Student: How does a nanobody grip a site where greasy side chains lie right beside charged and polar ones? It has to cover the first kind without stranding the second away from water or a partner. The target is the ribonuclease VapC from Hyphomicrobiales.

Target sequence: MAYLLDVSVVIALIDRTHIGHDAANLWFADARPRGWATCPIVENGVVRIMSQSSYPNAQASPAVVAAALQQLCRLPAHEFWPDGLSLTSSTLFDLQALSSAHHVTDMYLLGLAAAHDGKLATFDRRLRTEAVQNGPQHIEIIA

Starting nanobody: QVQLQESGGGLVQPGGSLRLSCAASGTTFSTNDVGWYRQAPGKERELVASINIYDITLYAESVEGRFTISRDNVKNTLYLQMNSLKPEDTAMYYCRDFTTNSWGQGTQVTVSS

Structure prediction before any mutation:
């Protein structure tokens, strides 16, 4: 069973000054041998967010962030999960359960994890799972 | 008792190079998150470069392409290679072990023509 890391978890692993770093690092040391993944949405999100001038922690250029992400993805047991899931045609999603615009990406990532028989690793204790088939079984909350 | 000792600072002309070293005792750099900070007169201390336990490196945009952080696990020493130095790099440079929350005393780098 592998873990798809959401954007905030990956950022916390890369940026030592991020408030979530210690929690992410402790969790990752135990979880990583079971398998871990990134996907296009997560990788793009990490580079874009950390390179914004408004990013409050260890802000860096897109090239520096991309290099750091590449270094992380070279660690053992990493998989890249391409965009092989359609929000509009997959039976994993209940589109009528989408409650707000800002939950759409989280719901998609949860669905992608479910499609791989894995779990989405996130700091977000309030992540909505009702729009994904068996959603509660595919979430890993990092404390 | 953790002790961090920086060395390698000095006076250098613009465009020059320096290599800073931070020797550690009472801690093991190879298993810790470590980095370099700097503080110019009248300014807040800022993170310059970091390297974590997975050897993932980050650099401040102001030093990208010019500075390189590395460590020698045998010597338990952290390095900062500084090339193409500019007057705005003038600062006291500090080694930090994030894992133990320990700081060195600092080494002065002055870039002046």
């Amino acid at each position: 069973m592998a873990y798809l890391l959401d954007v905030s978890v990956v950022i916390a692993l890369i940026d030592r000054t991020h408030i979530g770093h210690d929690a992410a690092n402790l969790w990752f040391a135990d979880a990583r041998p079971r398998g871990w993944a990134t996907c296009p949405i997560v990788e793009n999100g990490v580079v874009r967010i950390m390179s914004q001038s408004s990013y409050p922690n260890a802000q860096a250029s897109p090239a520096v962030v991309a290099a750091a992400l590449q270094q992380l993805c070279r660690l053992p047991a990493h998989e890249f999960w391409p965009d092989g899931l359609s929000l509009t045609s997959s039976t994993l999603f209940d589109l009528q359960a989408l409650s707000s615009a800002h939950h759409v990406t989280d719901m998609y990532l949860l669905g992608l994890a479910a499609a791989h028989d894995g779990k989405l690793a996130t700091f977000d204790r309030r992540l909505r799972t009702e729009a994904v088939q068996n959603g509660p079984q595919h979430i890993e909350i990092i404390a | 008792q953790v002790q961090l000792q920086e060395s390698g600072g000095g006076l250098v002309q613009p465009g020059g190079s320096l290599r800073l070293s931070c020797a550690a005792s009472g801690t093991t750099f190879s298993t810790n998150d470590v980095g370099w900070y700097r503080q110019a007169p009248g300014k807040e201390r800022e993170l310059v470069a970091s390297i974590n336990i997975y050897d993932i490196t980050l650099y401040a945009e102001s030093v990208e392409g010019r500075f390189t952080i590395s460590r020698d696990n045998v010597k338990n020493t952290l390095y900062l290679q500084m090339n193409s130095l500019k007057p705005e790099d003038t600062a006291m440079y500090y080694c930090r072990d994030f894992t133990t929350n320990s700081w060195g005393q600092g080494t002065q780098v002055t870039v002046s023509s």

Tutor: Every structure and outcome here comes from a prediction model, with no binding measurements behind it. Residues are numbered sequentially along each chain, not by an antibody scheme.

Student: What does L58→P do in the binder's CDR2?

Tutor: Computed binding goes down sharply. Leucine rests against the target's I14 and D15, whereas the mutant has no reliable placement. Proline may both remove that packing and distort the backbone.

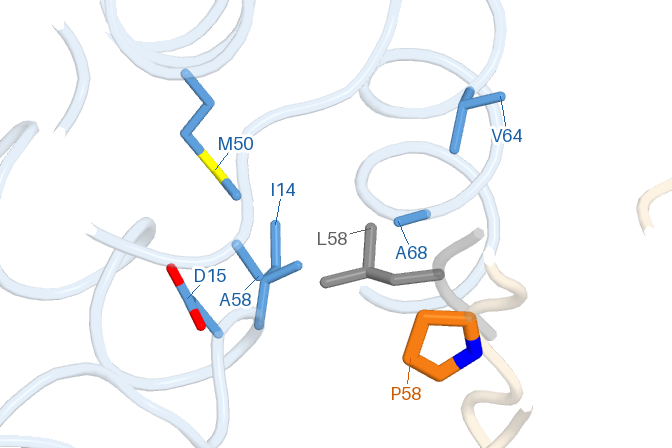
L58→P near target I14, D15, M50 and V64, with the old side chain gray, the new one orange and target residues blue. Here and below, any dashes link polar atoms that lie close in one sampled model; the text goes by what most predictions agree on, which may be fewer bonds.

Student: And N101→D, in CDR3?

Tutor: Predicted binding is essentially unchanged. Neither side chain makes lasting contact with the target, and the starting sequence remains the best design so far.

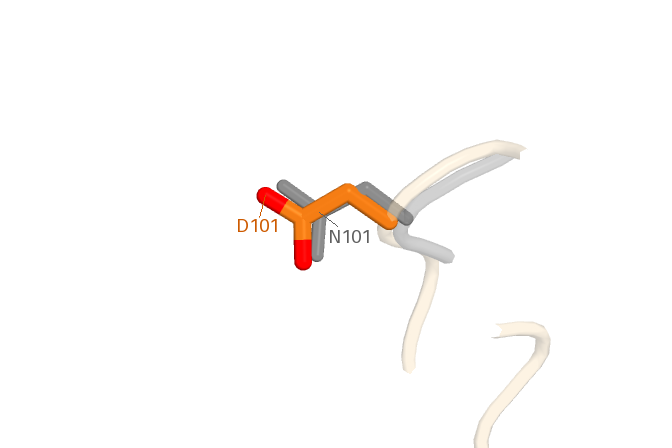
N101→D, with no target residue close enough to be shown.

Student: What about T31→E in CDR1 together with F98→W in CDR3?

Tutor: Predicted affinity increases, and both mutations are kept. F98 lies against target R16 and forms a backbone hydrogen bond to it. The larger tryptophan loses that bond but covers target T17 as well. Position 31 has no stable contact either way, though the credit cannot be divided between the mutations.

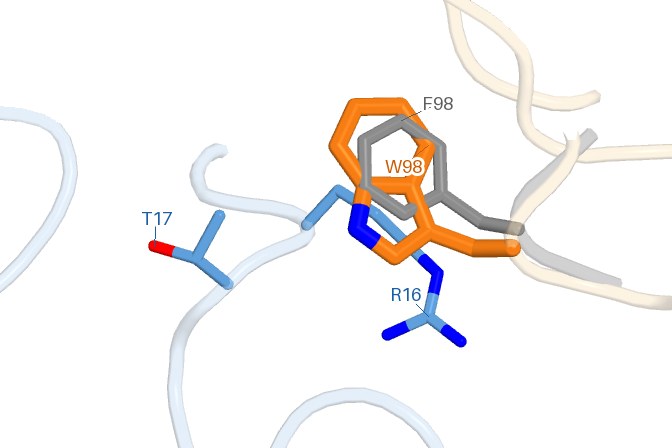
F98→W beside target R16 and T17.

Student: Next, N52→T in CDR2?

Tutor: The modelled interaction gets stronger, making this the best design so far. Asparagine hydrogen-bonds to the backbone of target L13, while threonine only grazes L13, I14 and H21. However, binder I56 now reaches target I14, and binder E61 reaches target A60. A compact residue here may let its neighbours settle in, outweighing the lost bond.

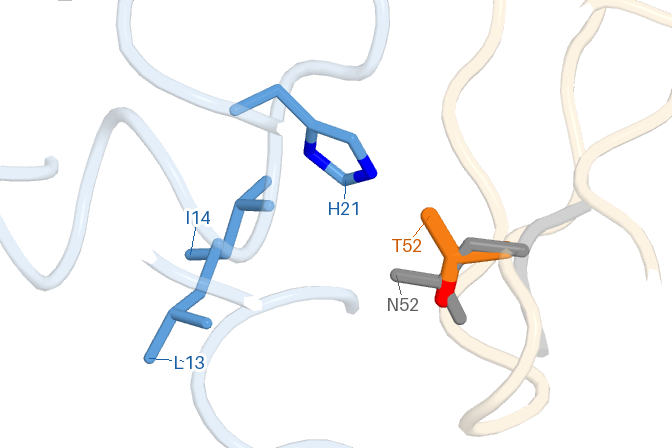
N52→T with target L13, I14 and H21.

Student: Does D55→S matter?

Tutor: It is predicted to be neutral and is not kept. Both residues merely brush target Q71. Elsewhere, binder D33 and I53 gain packing against target H21 and N25 respectively, while binder E61 leaves target A60, with no clear net effect.

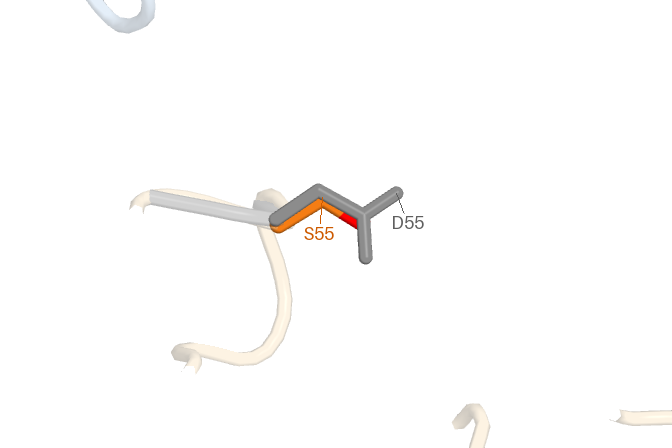
D55→S, with no target residue near enough to draw.

Student: What happens with Y54→G?

Tutor: Predicted affinity decreases steeply. The tyrosine ring lies against target F28 and L75, and glycine scarcely reaches L75. Binder L58 also loses target A60, although binder T52 gains target R16. The likely cost is uncovering a hydrophobic patch, perhaps along with a looser loop.

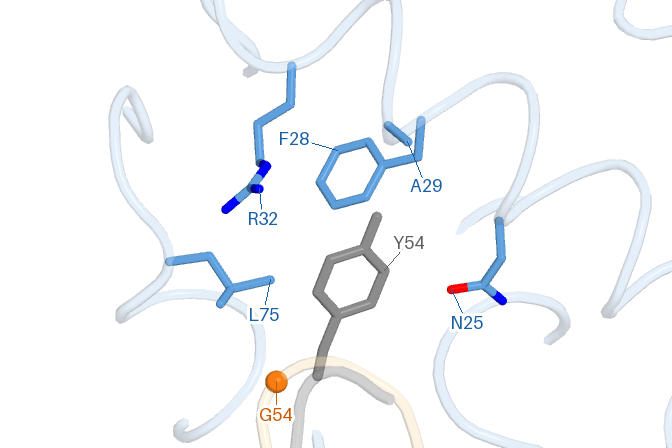
Y54→G with target N25, F28, A29, R32 and L75.

Student: Suppose D33→N in CDR1 is paired with I56→V in CDR2?

Tutor: Predicted binding is greatly reduced, and no dependable complex emerges. D33 forms a salt bridge with target R16 and a hydrogen bond to H21, despite the target's like-charged D22 nearby. I56 nestles among target I14, A68, Q71 and L72. These conservative-looking mutations remove a charge and a methyl group, and either loss could be responsible.

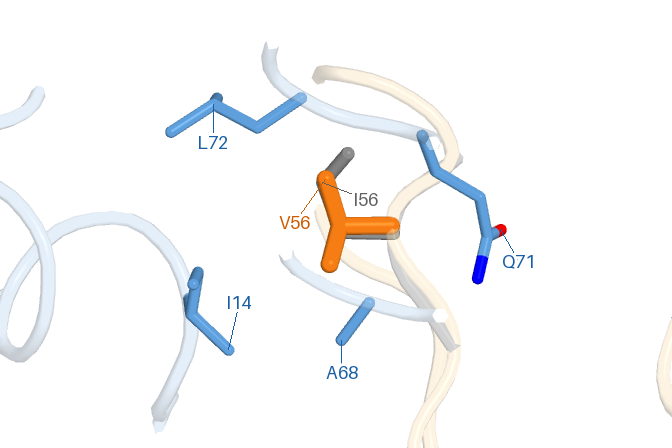
I56→V among target I14, A68, Q71 and L72.

Student: How does T57→Q fare?

Tutor: Computed binding stays about level, so threonine remains. Its side-chain hydrogen bond to target Q71 disappears in the mutant while the backbone one survives, suggesting that the side-chain bond is dispensable.

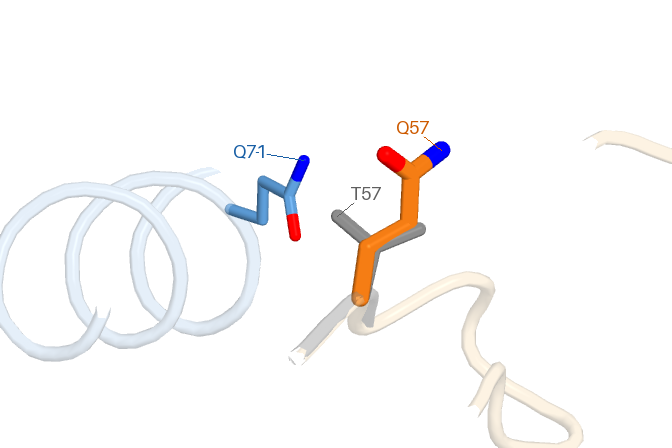
T57→Q beside target Q71.

Student: And Y59→L?

Tutor: Predicted affinity hardly moves, and the mutation is set aside. Tyrosine leans on target V64, whereas leucine only skims A60 and V64. The neighbouring binder L58 trades those same residues for target I14 and D15, and binder E61 loses A60. The gains and losses may cancel.

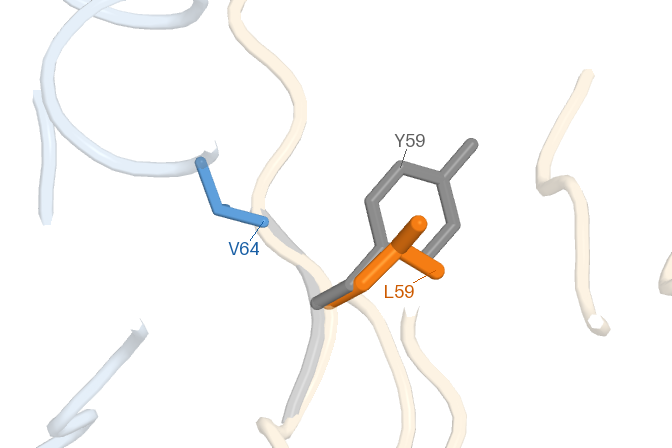
Y59→L beside target V64.

Student: What of D33→L with I56→F?

Tutor: The pair is predicted to be strongly deleterious, leaving no convincing docked arrangement. Leucine cannot replace aspartate's polar bonds to target R16 and H21, and phenylalanine may crowd the space between target I14 and L72. Their effects cannot be separated.

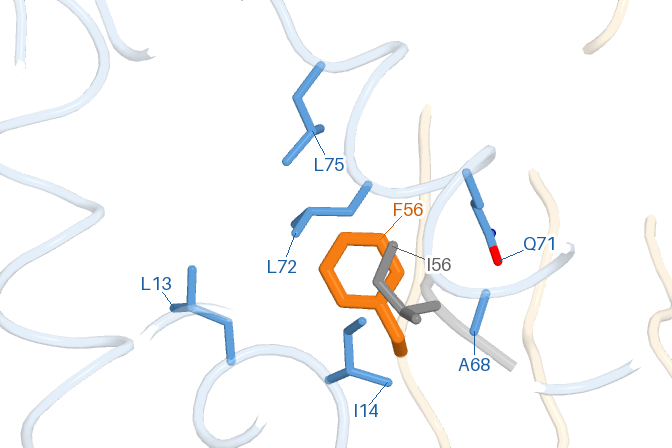
I56→F amid target I14, A68, Q71, L72 and L75.

Student: Then Y54→R with I56→P?

Tutor: The modelled interaction gets much weaker, and the binder's position becomes uncertain. Arginine brings charge to where a ring covers target F28 and L75, while proline replaces the isoleucine against target I14 and L72. Either could spoil this nonpolar fit.

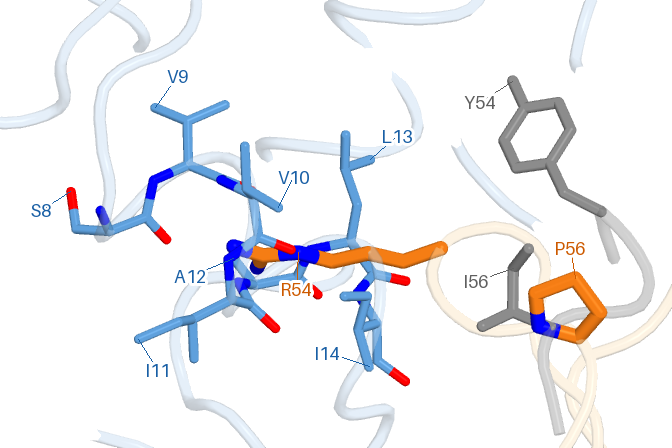
Y54→R and I56→P, superimposed on the earlier design's pose, with target residues S8 through I14.

Student: How about Y54→W with L58→T?

Tutor: Computed binding goes far down, with no trustworthy binding mode. In the best design so far, L58 sits against target M50, A60 and V64, which a shorter, polar threonine probably covers poorly. Tryptophan might also be too bulky beside target F28 and L75, but this mutant cannot settle that.

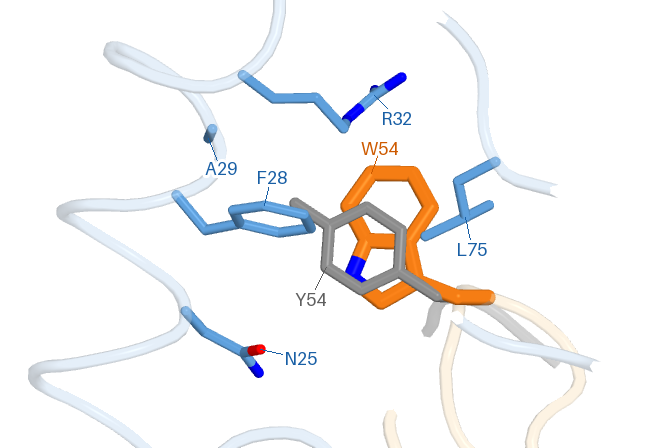
Y54→W, overlaid on the earlier design's pose, with target N25, F28, R32 and L75.

Student: What does I56→K do alone?

Tutor: Predicted affinity decreases drastically, and the mutant finds no clear seat on the target. Isoleucine's surroundings, target I14, A68, Q71 and L72, offer no negative charge. Lysine would presumably have to shed water without gaining a partner.

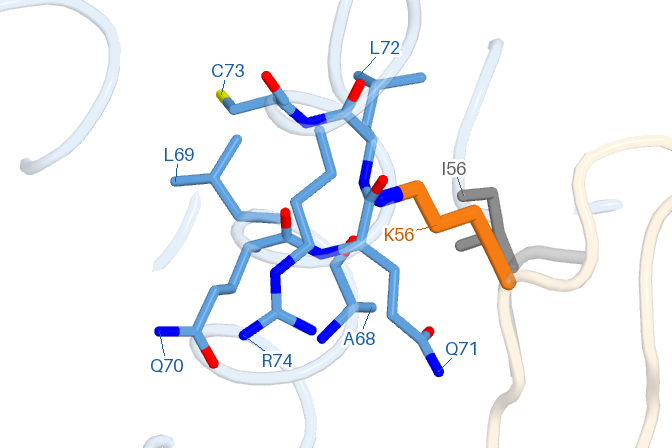
I56→K, placed on the earlier design's pose, with target residues A68 through R74.

Student: And T52→K combined with I56→P?

Tutor: Predicted binding is severely reduced, without a credible complex to inspect. A long lysine may not fit where threonine lightly meets target L13, I14 and H21, but losing isoleucine's packing to proline could be enough alone.

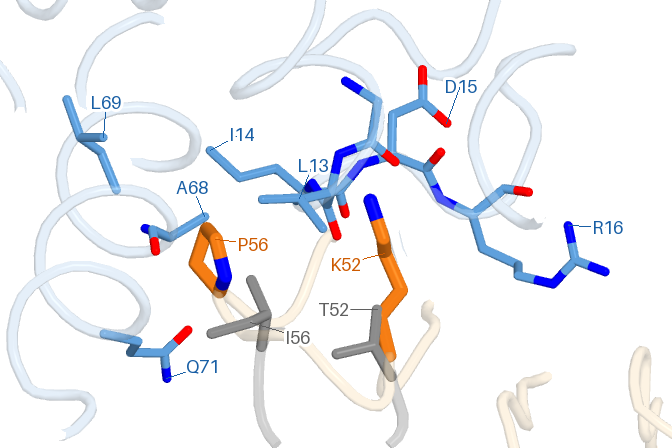
T52→K and I56→P, overlaid on the earlier design's pose, near target L13, I14, R16, A68 and Q71.

Student: What about V34→L in CDR1 with Y59→I?

Tutor: Computed binding goes up, and both mutations join the best design so far. Position 34 has no persistent target contact before or after. I59 only brushes target A60 and V64, giving up tyrosine's packing, while binder L58 leaves those residues and gains target D15. The neutral Y59→L causes similar shifts, so the contacts do not explain the gain.

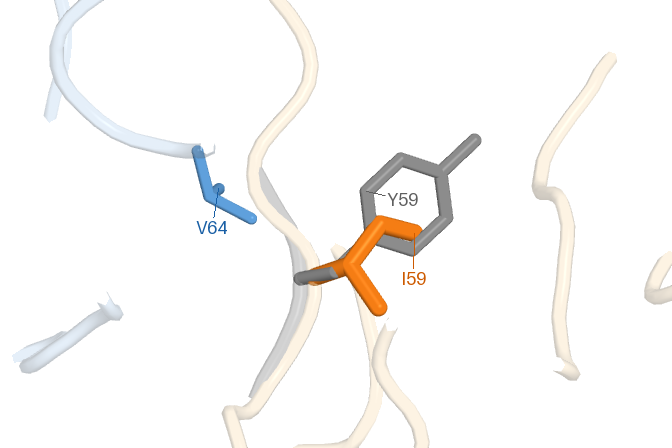
Y59→I beside target V64.

Student: What follows from T57→D together with L58→W?

Tutor: The modelled interaction gets far weaker, and the mutant cannot be placed with confidence. T57 hydrogen-bonds to target Q71, and L58 now fits against target I14, D15 and M50. Tryptophan may be too large for that space, or aspartate's charge may be poorly accommodated, but neither mutation is isolated.

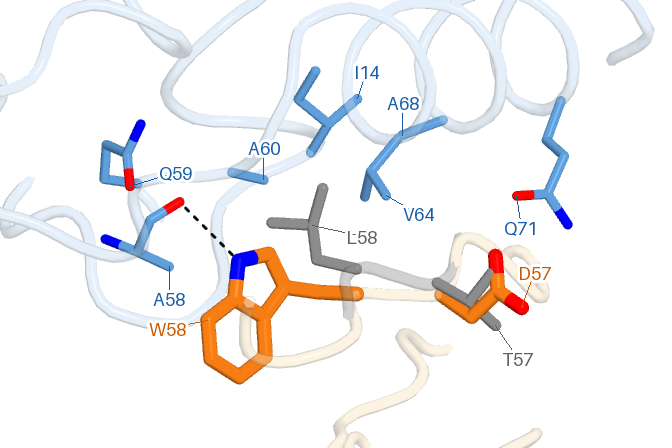
T57→D and L58→W near target I14, A60, V64, A68 and Q71.

Student: How does T52→Y turn out?

Tutor: It is predicted to be highly deleterious. Where threonine makes only glancing contact, tyrosine hydrogen-bonds to the backbone of target L13 and I14 and presses against I14 and H21. Target Q71 gains a backbone bond from binder D55 and loses a bond from binder T57. The extra bulk may strain the loop's fit, so added contacts need not mean a better design.

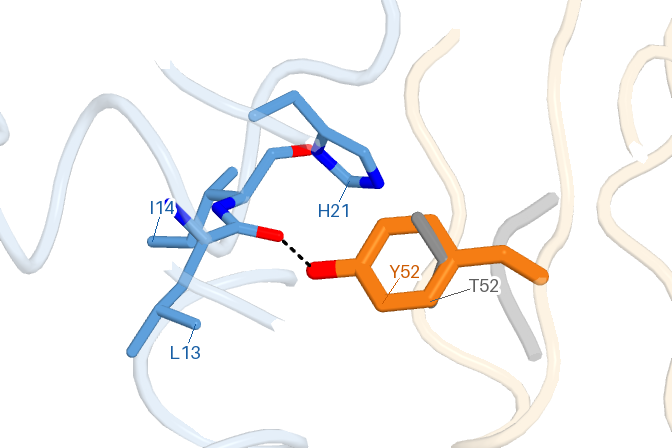
T52→Y with target L13, I14 and H21.

Student: And D55→Y with L58→F?

Tutor: Predicted affinity decreases greatly. Position 55 still hardly reaches target Q71. Phenylalanine keeps leucine's contacts with target I14 and M50 but exchanges D15 for target A58 and A68, while binder E61 loses its packing against target S61. The ring may nudge the binder out of place, although a cost from the tyrosine cannot be excluded.

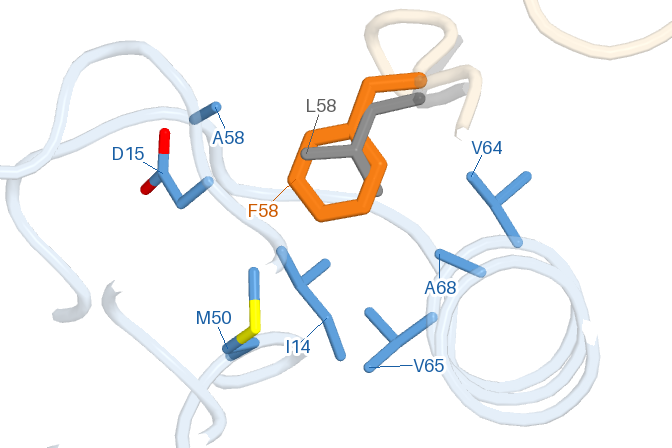
L58→F among target I14, D15, M50, A58, V64 and A68.

Student: Which design comes out best overall?

Tutor: The one carrying T31→E, V34→L, N52→T, Y59→I and F98→W. Its predicted binding is greatly improved over the start, and its interface is modelled with confidence.

Final nanobody: QVQLQESGGGLVQPGGSLRLSCAASGTTFSENDLGWYRQAPGKERELVASITIYDITLIAESVEGRFTISRDNVKNTLYLQMNSLKPEDTAMYYCRDWTTNSWGQGTQVTVSS

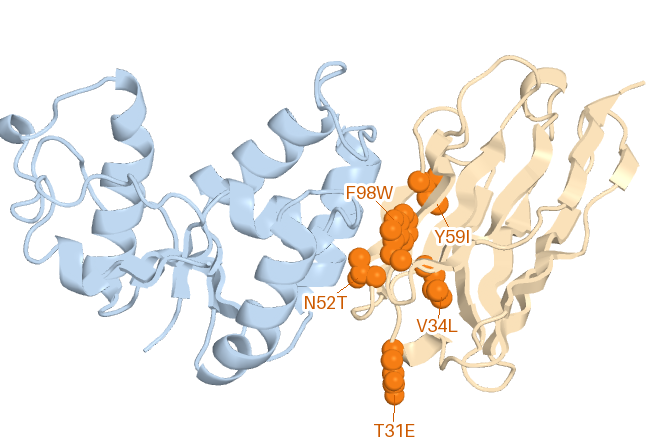
The whole final complex, with the target pale blue, the binder pale orange and the side chains that differ from the start as orange spheres.

Student: So what does this target want from a binder?

Tutor: The predictions favor a closely fitted hydrophobic face on CDR2: the Y54 ring over target F28 and L75, and the medium-sized aliphatic I56 and L58 around target I14, reaching L72 and M50 respectively. Beside it, they favor a negative D33 paired with target R16 and H21, and a large aromatic at 98 against R16, though both positions change only in double mutants. Binder T57 hydrogen-bonds to target Q71, and the framework's E61 and E64, which are never varied, bond to target Q59 and S61.

Binder position 52 does best with a compact threonine, while 55, 57, 59 and 101 tolerate some change. The predictions argue against a bulky ring at 52, stripping the side chain from 54, positive charge at 56 and proline at 58. Every mutant that alters I56 or L58 fares far worse, so size and shape appear to matter there as well as hydrophobicity.